The starting design is a 116-residue nanobody that sits against loops and neighbouring helices of a thioesterase domain-containing protein from Cellulosimicrobium composti, using all three CDRs and part of its framework. Every structure and binding effect described here is a computed prediction, and nothing has been measured.

Target sequence: MGSTGVQGTMLHCFHHAGGDRRAFRHWARLGPQVRVVAYDDDASGPEPIVATARRWWRGVPDPSGVYYGHSMGALVAYEAAAAAESLGGVGPRAVVLGAPPGRHARRCLDRVGGRPTDRLTRDLARVRRYVPSRAALRVPVHVVRGTLDDVVGEADALEWTARGGPGSRHHRLPGAGHLFHHVPDDVLTDLVRAVAATPTGPDALVGPDASDGPDALAGLDALVTDRGSAGAVA

Starting nanobody: EVQLVESGGGLVQAGGSLRLSCAASGSIGSIRVMGWYRQAPGKQRVVVASINSAGRTDYSNSVKGRFTISRDNAKNTVYLQMNSLKPEDTAVYYCWLEDSLILAYWGQGTQVTVSS

Structure prediction before any mutation:
Amino acid sequence: MGSTGVQGTMLHCFHHAGGDRRAFRHWARLGPQVRVVAYDDDASGPEPIVATARRWWRGVPDPSGVYYGHSMGALVAYEAAAAAESLGGVGPRAVVLGAPPGRHARRCLDRVGGRPTDRLTRDLARVRRYVPSRAALRVPVHVVRGTLDDVVGEADALEWTARGGPGSRHHRLPGAGHLFHHVPDDVLTDLVRAVAATPTGPDALVGPDASDGPDALAGLDALVTDRGSAGAVA
Amino acid sequence: EVQLVESGGGLVQAGGSLRLSCAASGSIGSIRVMGWYRQAPGKQRVVVASINSAGRTDYSNSVKGRFTISRDNAKNTVYLQMNSLKPEDTAVYYCWLEDSLILAYWGQGTQVTVSS
């Protein structure tokens, strides 16, 4: 048999407002060393995002690995990690927040074009009412922002980056808008793969500073660094 | 459902030019971002150019100064003017758009081949 008991890192994925788990259908390309599991947000009525995240965390068979959440799903991923830390249970070793709306953006997400659905309406109301349950996580938070995102700007990204533990970073995704998790963008998936490959605990072998050049970490920095293009702030 | 139709690809000599078009049709909301990816044989798919509803653009370093993205909001169409083409620009070019906070769509791709 190949590797001795190591199957790969779990990546738990949480979709944006109005979406579902199919938003991650092409993320299977991260494998085989990253096992992607995507979840539908099935909250009924006005269930708060914190409550949804805690219910997911208590019910999921294996809450370890890495969490990726996009937009509303970033709030769910953050709060699921917060639940693990607050309740003393198993949680992720890092969280990736794609396009996480900060305080101001959460109250301005209301006039999305396109076809309004009951799901989108419910989810936007939940985002508007959301308040983070904790000031910060102990684990690293990786914030990914599209440089052309006119909803989530740099101030939103800095707000969320400040809520992570040591090793937290803000990553700019060149040319991306708000819903970049839908698009088969290898820059994004390489970033996520690199995060999944990075040991982050008391027993981590090498930190980013000690080896600024491991191909995985160096590739991460090179792929998402700011290139001077201005991103919109909604 | 939204459909994206790319056109304008083909074979061209190094130093030449091509103009790609991508027209969006169907039940489209407000289009926030339109852009182009490319994928060369055996390579990763990478973004080359994007433009948002306010007209702000972003380009990869490999194409900056040679490619120009533009959009026609009345036609829901994005264009990529590709000048000074090089053999390393040979790829399938895919357009994509983001129509709100809900969905992103992408097309089937159009082949661009630059002969040396």

Numbering is sequential along each chain and follows no antibody scheme. CDR1 and CDR2 meet the target loops around Leu148, Asp150 and Gly175. In CDR3, Glu98 hydrogen-bonds to the backbone of target His178 and Leu179, while Leu101 and Ile102 reach a hydrophobic patch that includes target Leu109, Val112 and Leu120. Framework residues lie along the target stretch from Val183 to Asp190.

Each candidate makes swaps in the parent, the best nanobody so far, and is compared with it.

## Candidate 1

Q: What does R32Y/D58E do?

A: It ranks better and becomes the parent. In CDR1, Arg32 forms a salt bridge with target Asp150, whereas Tyr32 hydrogen-bonds to the backbone of Asp150 and Val151 and rests against Val151. In CDR2, Glu58 keeps the aspartate's contacts with target Thr147, Leu148 and Gly175. The nanobody shifts, and its Asn52 gains a hydrogen bond to target Asp150 while some framework contacts lapse. Tyrosine's mix of packing and hydrogen bonding may suit this loop, though neither swap is tested alone.

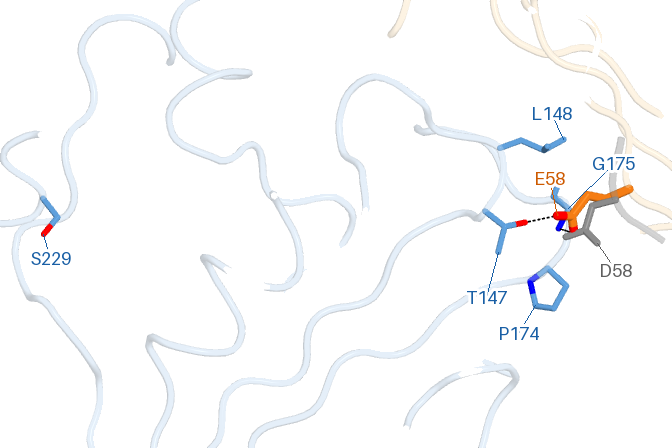
D58E beside target Thr147, Leu148 and Gly175, with the old side chain gray, the new one orange and target residues blue. In every panel, a dashed line is a polar contact in that particular model; the text counts only contacts that most of the models share.

## Candidate 2

Q: How does S30Y/R56N/A104Y fare?

A: It is predicted to be strongly deleterious, and no reliable binding pose emerges. In the parent, Ser30 has no steady contact, Arg56 touches target Thr147 and Leu148 and pairs with Asp150, and Ala104 sits against target Leu179 and His182. Losing the salt bridge or crowding the alanine's site could be responsible.

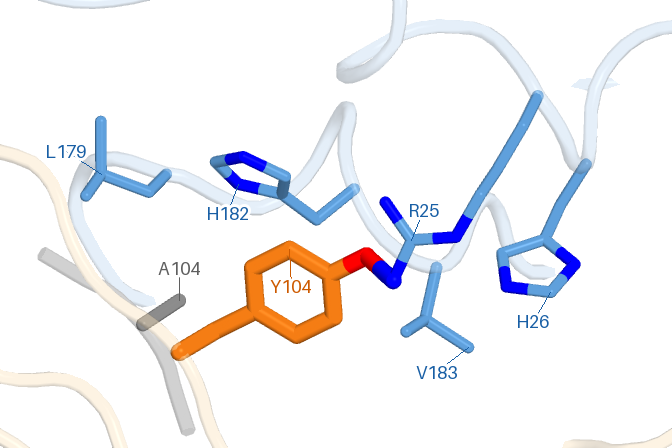
A104Y near target Leu179, His182 and Val183.

## Candidate 3

Q: What follows from S30M/E98S/L101K?

A: This candidate ranks far worse and cannot be placed on the target with confidence. Serine is probably too short to copy Glu98's hydrogen bonds to the target backbone. Lysine also brings a charge to where Leu101 lies against target Val151 and His178. Neither effect can be separated from the swap at position 30.

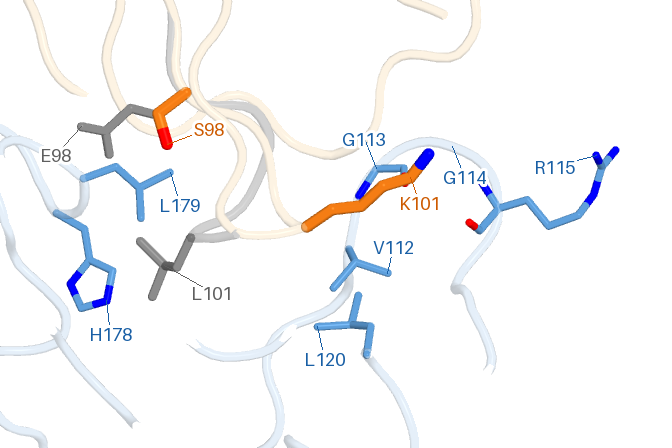
L101K and E98S, laid onto the parent's pose, near target Val112, His178 and Leu179.

## Candidate 4

Q: What is the effect of D99E/L101I/I102Y?

A: These CDR3 swaps are predicted to stabilize the complex, and all are carried forward. Asp99 has no steady partner, but the longer Glu99 forms a salt bridge with target Arg115. As the pose shifts, Ile101 contacts target Val112 and His178. Tyr102 gives up the isoleucine's contacts with target His16 and Val112, keeps Leu120, adds Leu124 and hydrogen-bonds to the Leu109 backbone. Both the new charge pair and a ring that covers leucines while offering a hydroxyl plausibly contribute.

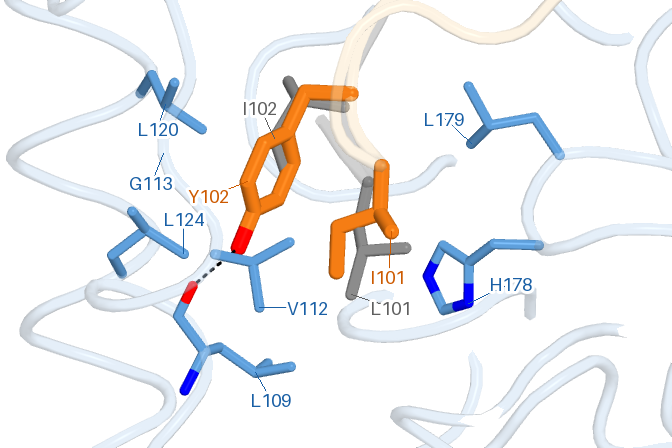
I102Y and L101I among target Leu109, Val112, Leu120, Leu124 and His178.

## Candidate 5

Q: How does V33N/L103D compare with the parent?

A: It ranks far worse. Val33 in CDR1 fits against target Leu148 and Gly177, while Asn33 instead hydrogen-bonds to the Leu148 backbone. Binder position 103 only grazes the target with either side chain. Although CDR3 picks up contacts, Tyr32 loses hydrogen bonds to target Asp149 and the Asp150 backbone. Nonpolar packing at position 33 may help seat that tyrosine, but the new charge at 103 could also matter.

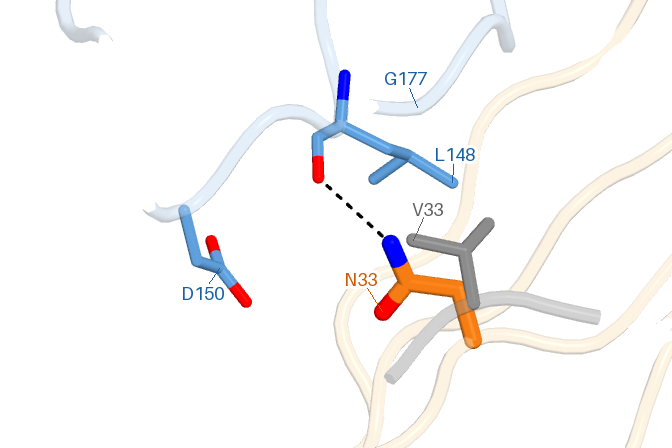
V33N beside target Leu148, Asp150 and Gly177.

## Candidate 6

Q: What happens with E98D/E99L/Y102N?

A: The combination is predicted to be deleterious. Asp98 preserves the glutamate's contacts, but Leu99 cannot pair with target Arg115. Asn102 still touches target Leu120 and bonds to the Gly113 backbone, yet lets go of Leu109 and Leu124. The pose moves, and binder Tyr32 again loses contacts with target Asp149 and Asp150. The missing salt bridge and smaller hydrophobic surface are likely costs.

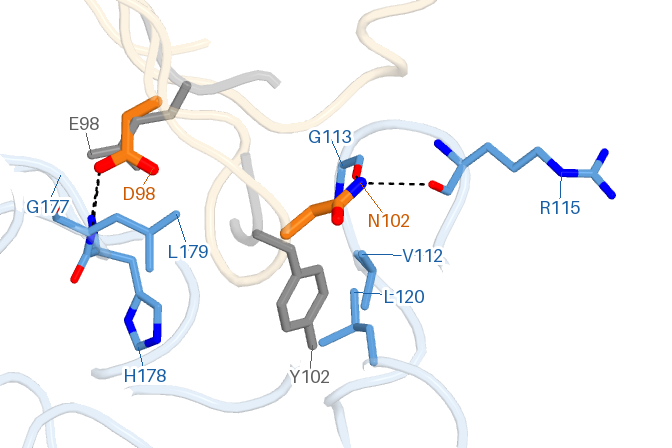
Y102N and E98D with target Gly113, Leu120, His178 and Leu179.

## Candidate 7

Q: Where does E98H/Y102I rank?

A: It ranks far worse, with no dependable pose. Ile102 lacks the hydroxyl that can bond to target Leu109, but earlier parents dock with isoleucine there. Suspicion therefore falls more on His98, whose bulky, mostly neutral ring is a poor substitute for a carboxylate facing the target backbone.

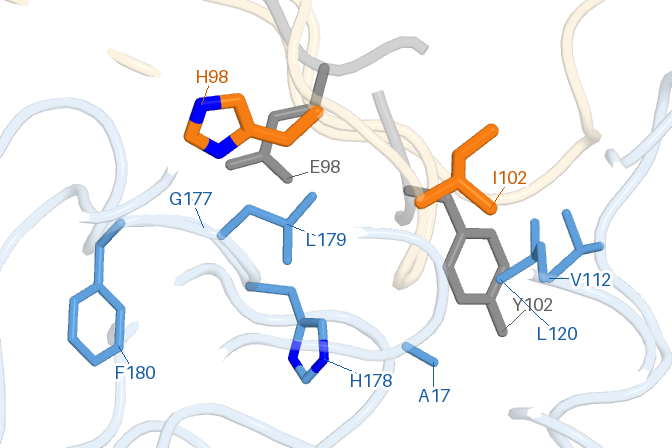
Y102I and E98H near target Val112, Leu120, His178 and Leu179.

## Candidate 8

Q: What does S53R/S100N do?

A: The pair is predicted to be beneficial and is kept in the new parent. Ser53 in CDR2 has no steady contact, and Arg53 only brushes target Val112. Asn100, like the serine before it, skims target Val112, Gly113 and Gly114. Elsewhere, binder Tyr32 gains contacts with target Asp150, and binder Ala104 with target His182, while binder Asn52 and Arg56 lose their bonds to Asp150. These contacts do not clearly explain the gain.

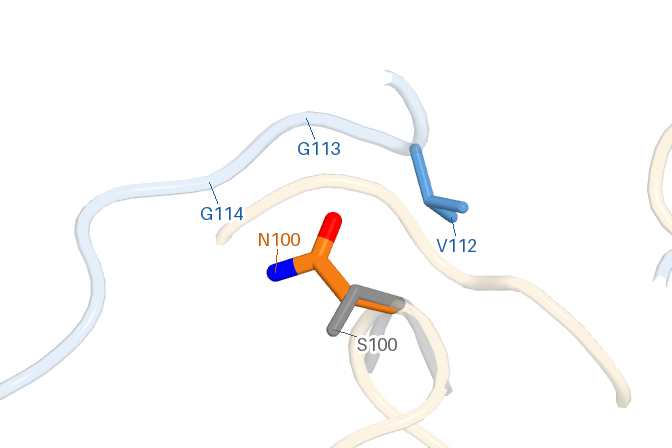
S100N beside target Val112, Gly113 and Gly114.

## Candidate 9

Q: How does S50Y/R56H/A104K fare?

A: It is predicted to destabilize the complex greatly, and its placement is uncertain. In the parent, Ser50 in CDR2 lies against target Gly175 and hydrogen-bonds to its backbone, probably leaving little room for a ring. The other swaps may disturb Arg56's hold on target Thr147 and Leu148, and Ala104's fit against target Leu179 and His182.

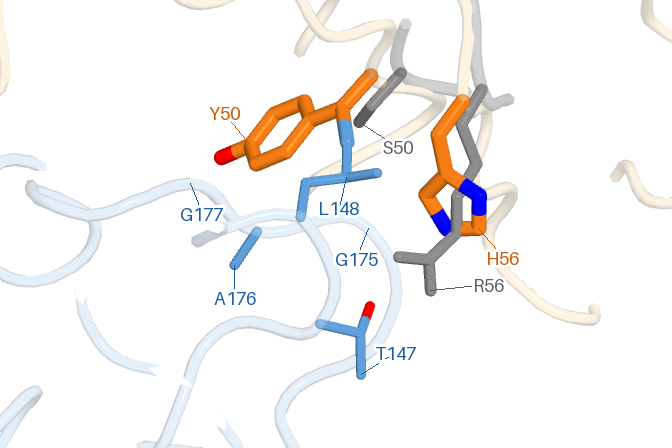
S50Y and R56H near target Thr147, Leu148 and Gly175.

## Candidate 10

Q: What comes of S50Y/I101M?

A: The candidate ranks far worse and yields no convincing pose. Tyr50 may again crowd target Gly175. Flexible methionine might also fit less well than branched Ile101 among target Val112, Val151 and His178, so the cause is not isolated.

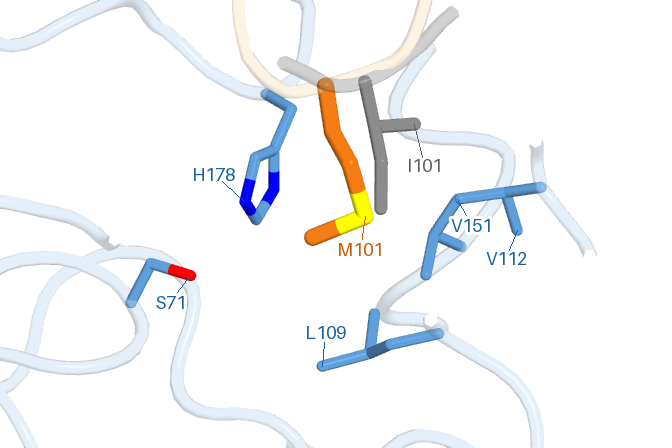
I101M among target Leu109, Val112, Val151 and His178.

## Candidate 11

Q: What is the effect of V33M/N52L?

A: These swaps are predicted to be strongly deleterious. Leu52 rests on target Leu148 as Asn52 does, but Met33 makes only faint contact with target Leu148 and Gly177. Binder Tyr102 gains a backbone hydrogen bond to target His16, while binder Tyr32 loses bonds to target Asp149 and Asp150. Together with candidate 5, this suggests that valine's compact shape matters as well as its hydrophobicity.

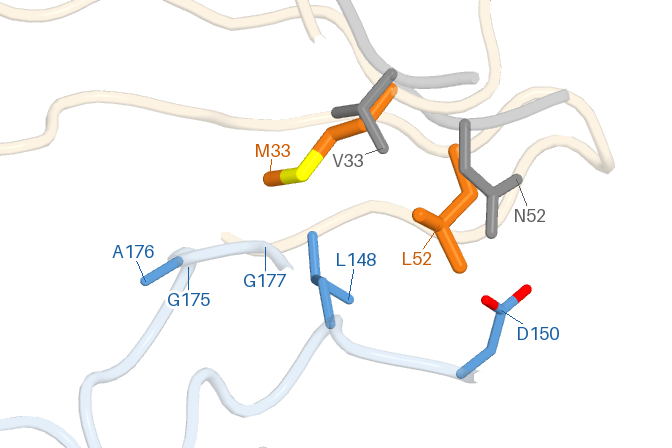
V33M and N52L beside target Leu148, Asp150 and Gly177.

## Candidate 12

Q: How does N52Q/E98H/A104N compare?

A: It ranks far worse, and no trustworthy pose is found. The swaps enlarge binder Asn52 beside target Leu148 and binder Ala104 beside target Leu179 and His182. As in candidate 7, histidine replaces the Glu98 carboxylate, a plausible shared cause.

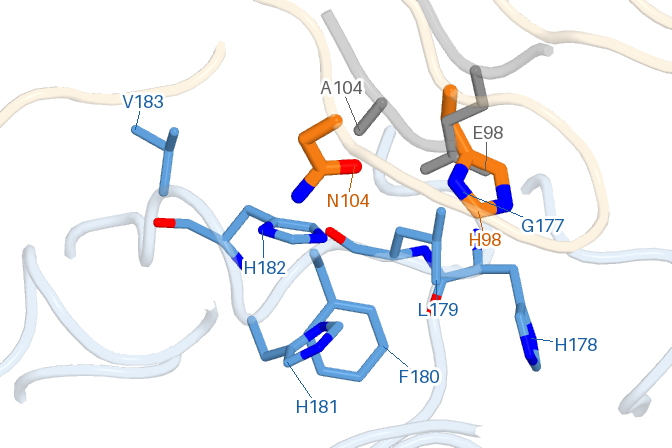
E98H and A104N, laid onto the parent's pose, near target His178, Leu179 and His182.

## Candidate 13

Q: What happens with R53I/E98N?

A: A large destabilization of the complex is predicted, with the pose left unresolved. Binder Arg53 has only a glancing contact, so the loss of Glu98 is the likelier reason. Asparagine is about the size of aspartate, which keeps the bonds to target His178 and Leu179 in candidate 6, suggesting that negative charge matters here.

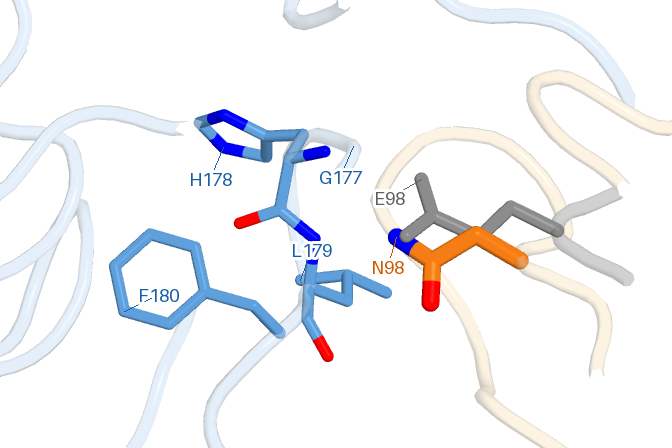
E98N beside target Gly177, His178 and Leu179.

## Candidate 14

Q: Where does S50Y/N52M rank?

A: It ranks far worse and has no reliable placement. Met52 may alter packing on target Leu148, but every candidate containing Tyr50 lacks a clear pose, whatever accompanies it. Crowding at target Gly175 is the simplest inference.

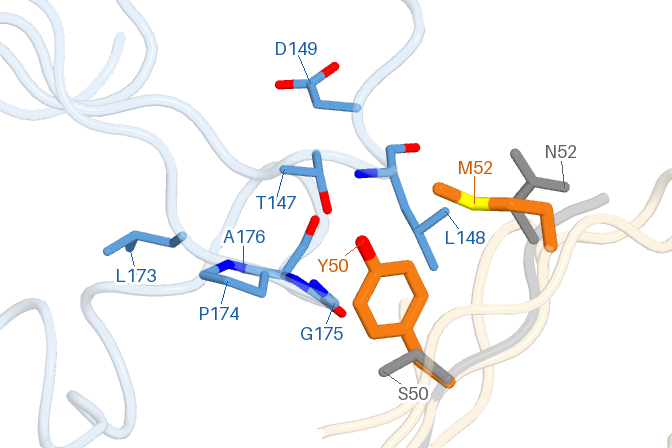
S50Y and N52M, laid onto the parent's pose, near target Leu148, Pro174 and Gly175.

## The resulting design

Candidate 8 is the best overall and ranks far better than the start, with a confidently predicted interface. It carries R32Y/S53R/D58E/D99E/S100N/L101I/I102Y.

Final nanobody: EVQLVESGGGLVQAGGSLRLSCAASGSIGSIYVMGWYRQAPGKQRVVVASINRAGRTEYSNSVKGRFTISRDNAKNTVYLQMNSLKPEDTAVYYCWLEENIYLAYWGQGTQVTVSS

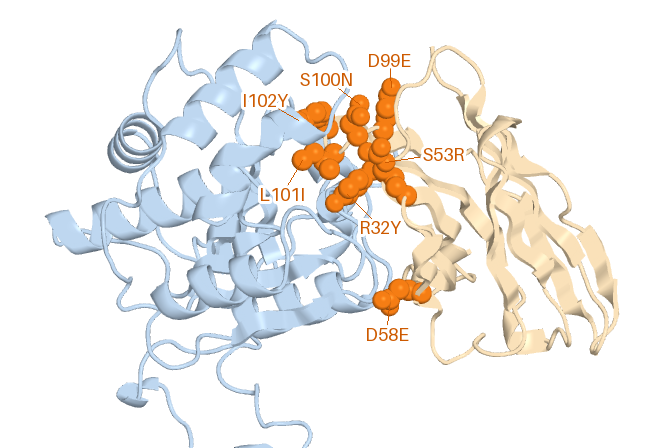
The whole final complex, with the target pale blue, the binder pale orange and side chains that differ from the start as orange spheres.

## What this target wants

Because swaps always come in groups, preferences at single positions are inferences. In CDR3, the predictions favor a carboxylate at 98 facing the backbone of target His178 and Leu179, a branched hydrophobic residue at 101, and tyrosine at 102 over target Leu120 and Leu124. Glutamate at 99 may help, although its salt bridge is not among the final design's steady contacts.

In CDR1 and CDR2, they favor tyrosine at 32 against target Asp149 to Val151, compact valine at 33 and small serine at 50, with binder Asn52, Arg56 and Glu58 gathered around target Leu148. The unchanged framework, including Gln44, Arg45 and Trp106, completes the interface.

The predictions disfavor combinations that remove the charge at 98, put a bulky ring at 50, make 33 polar or longer, place lysine or methionine at 101, or enlarge Ala104.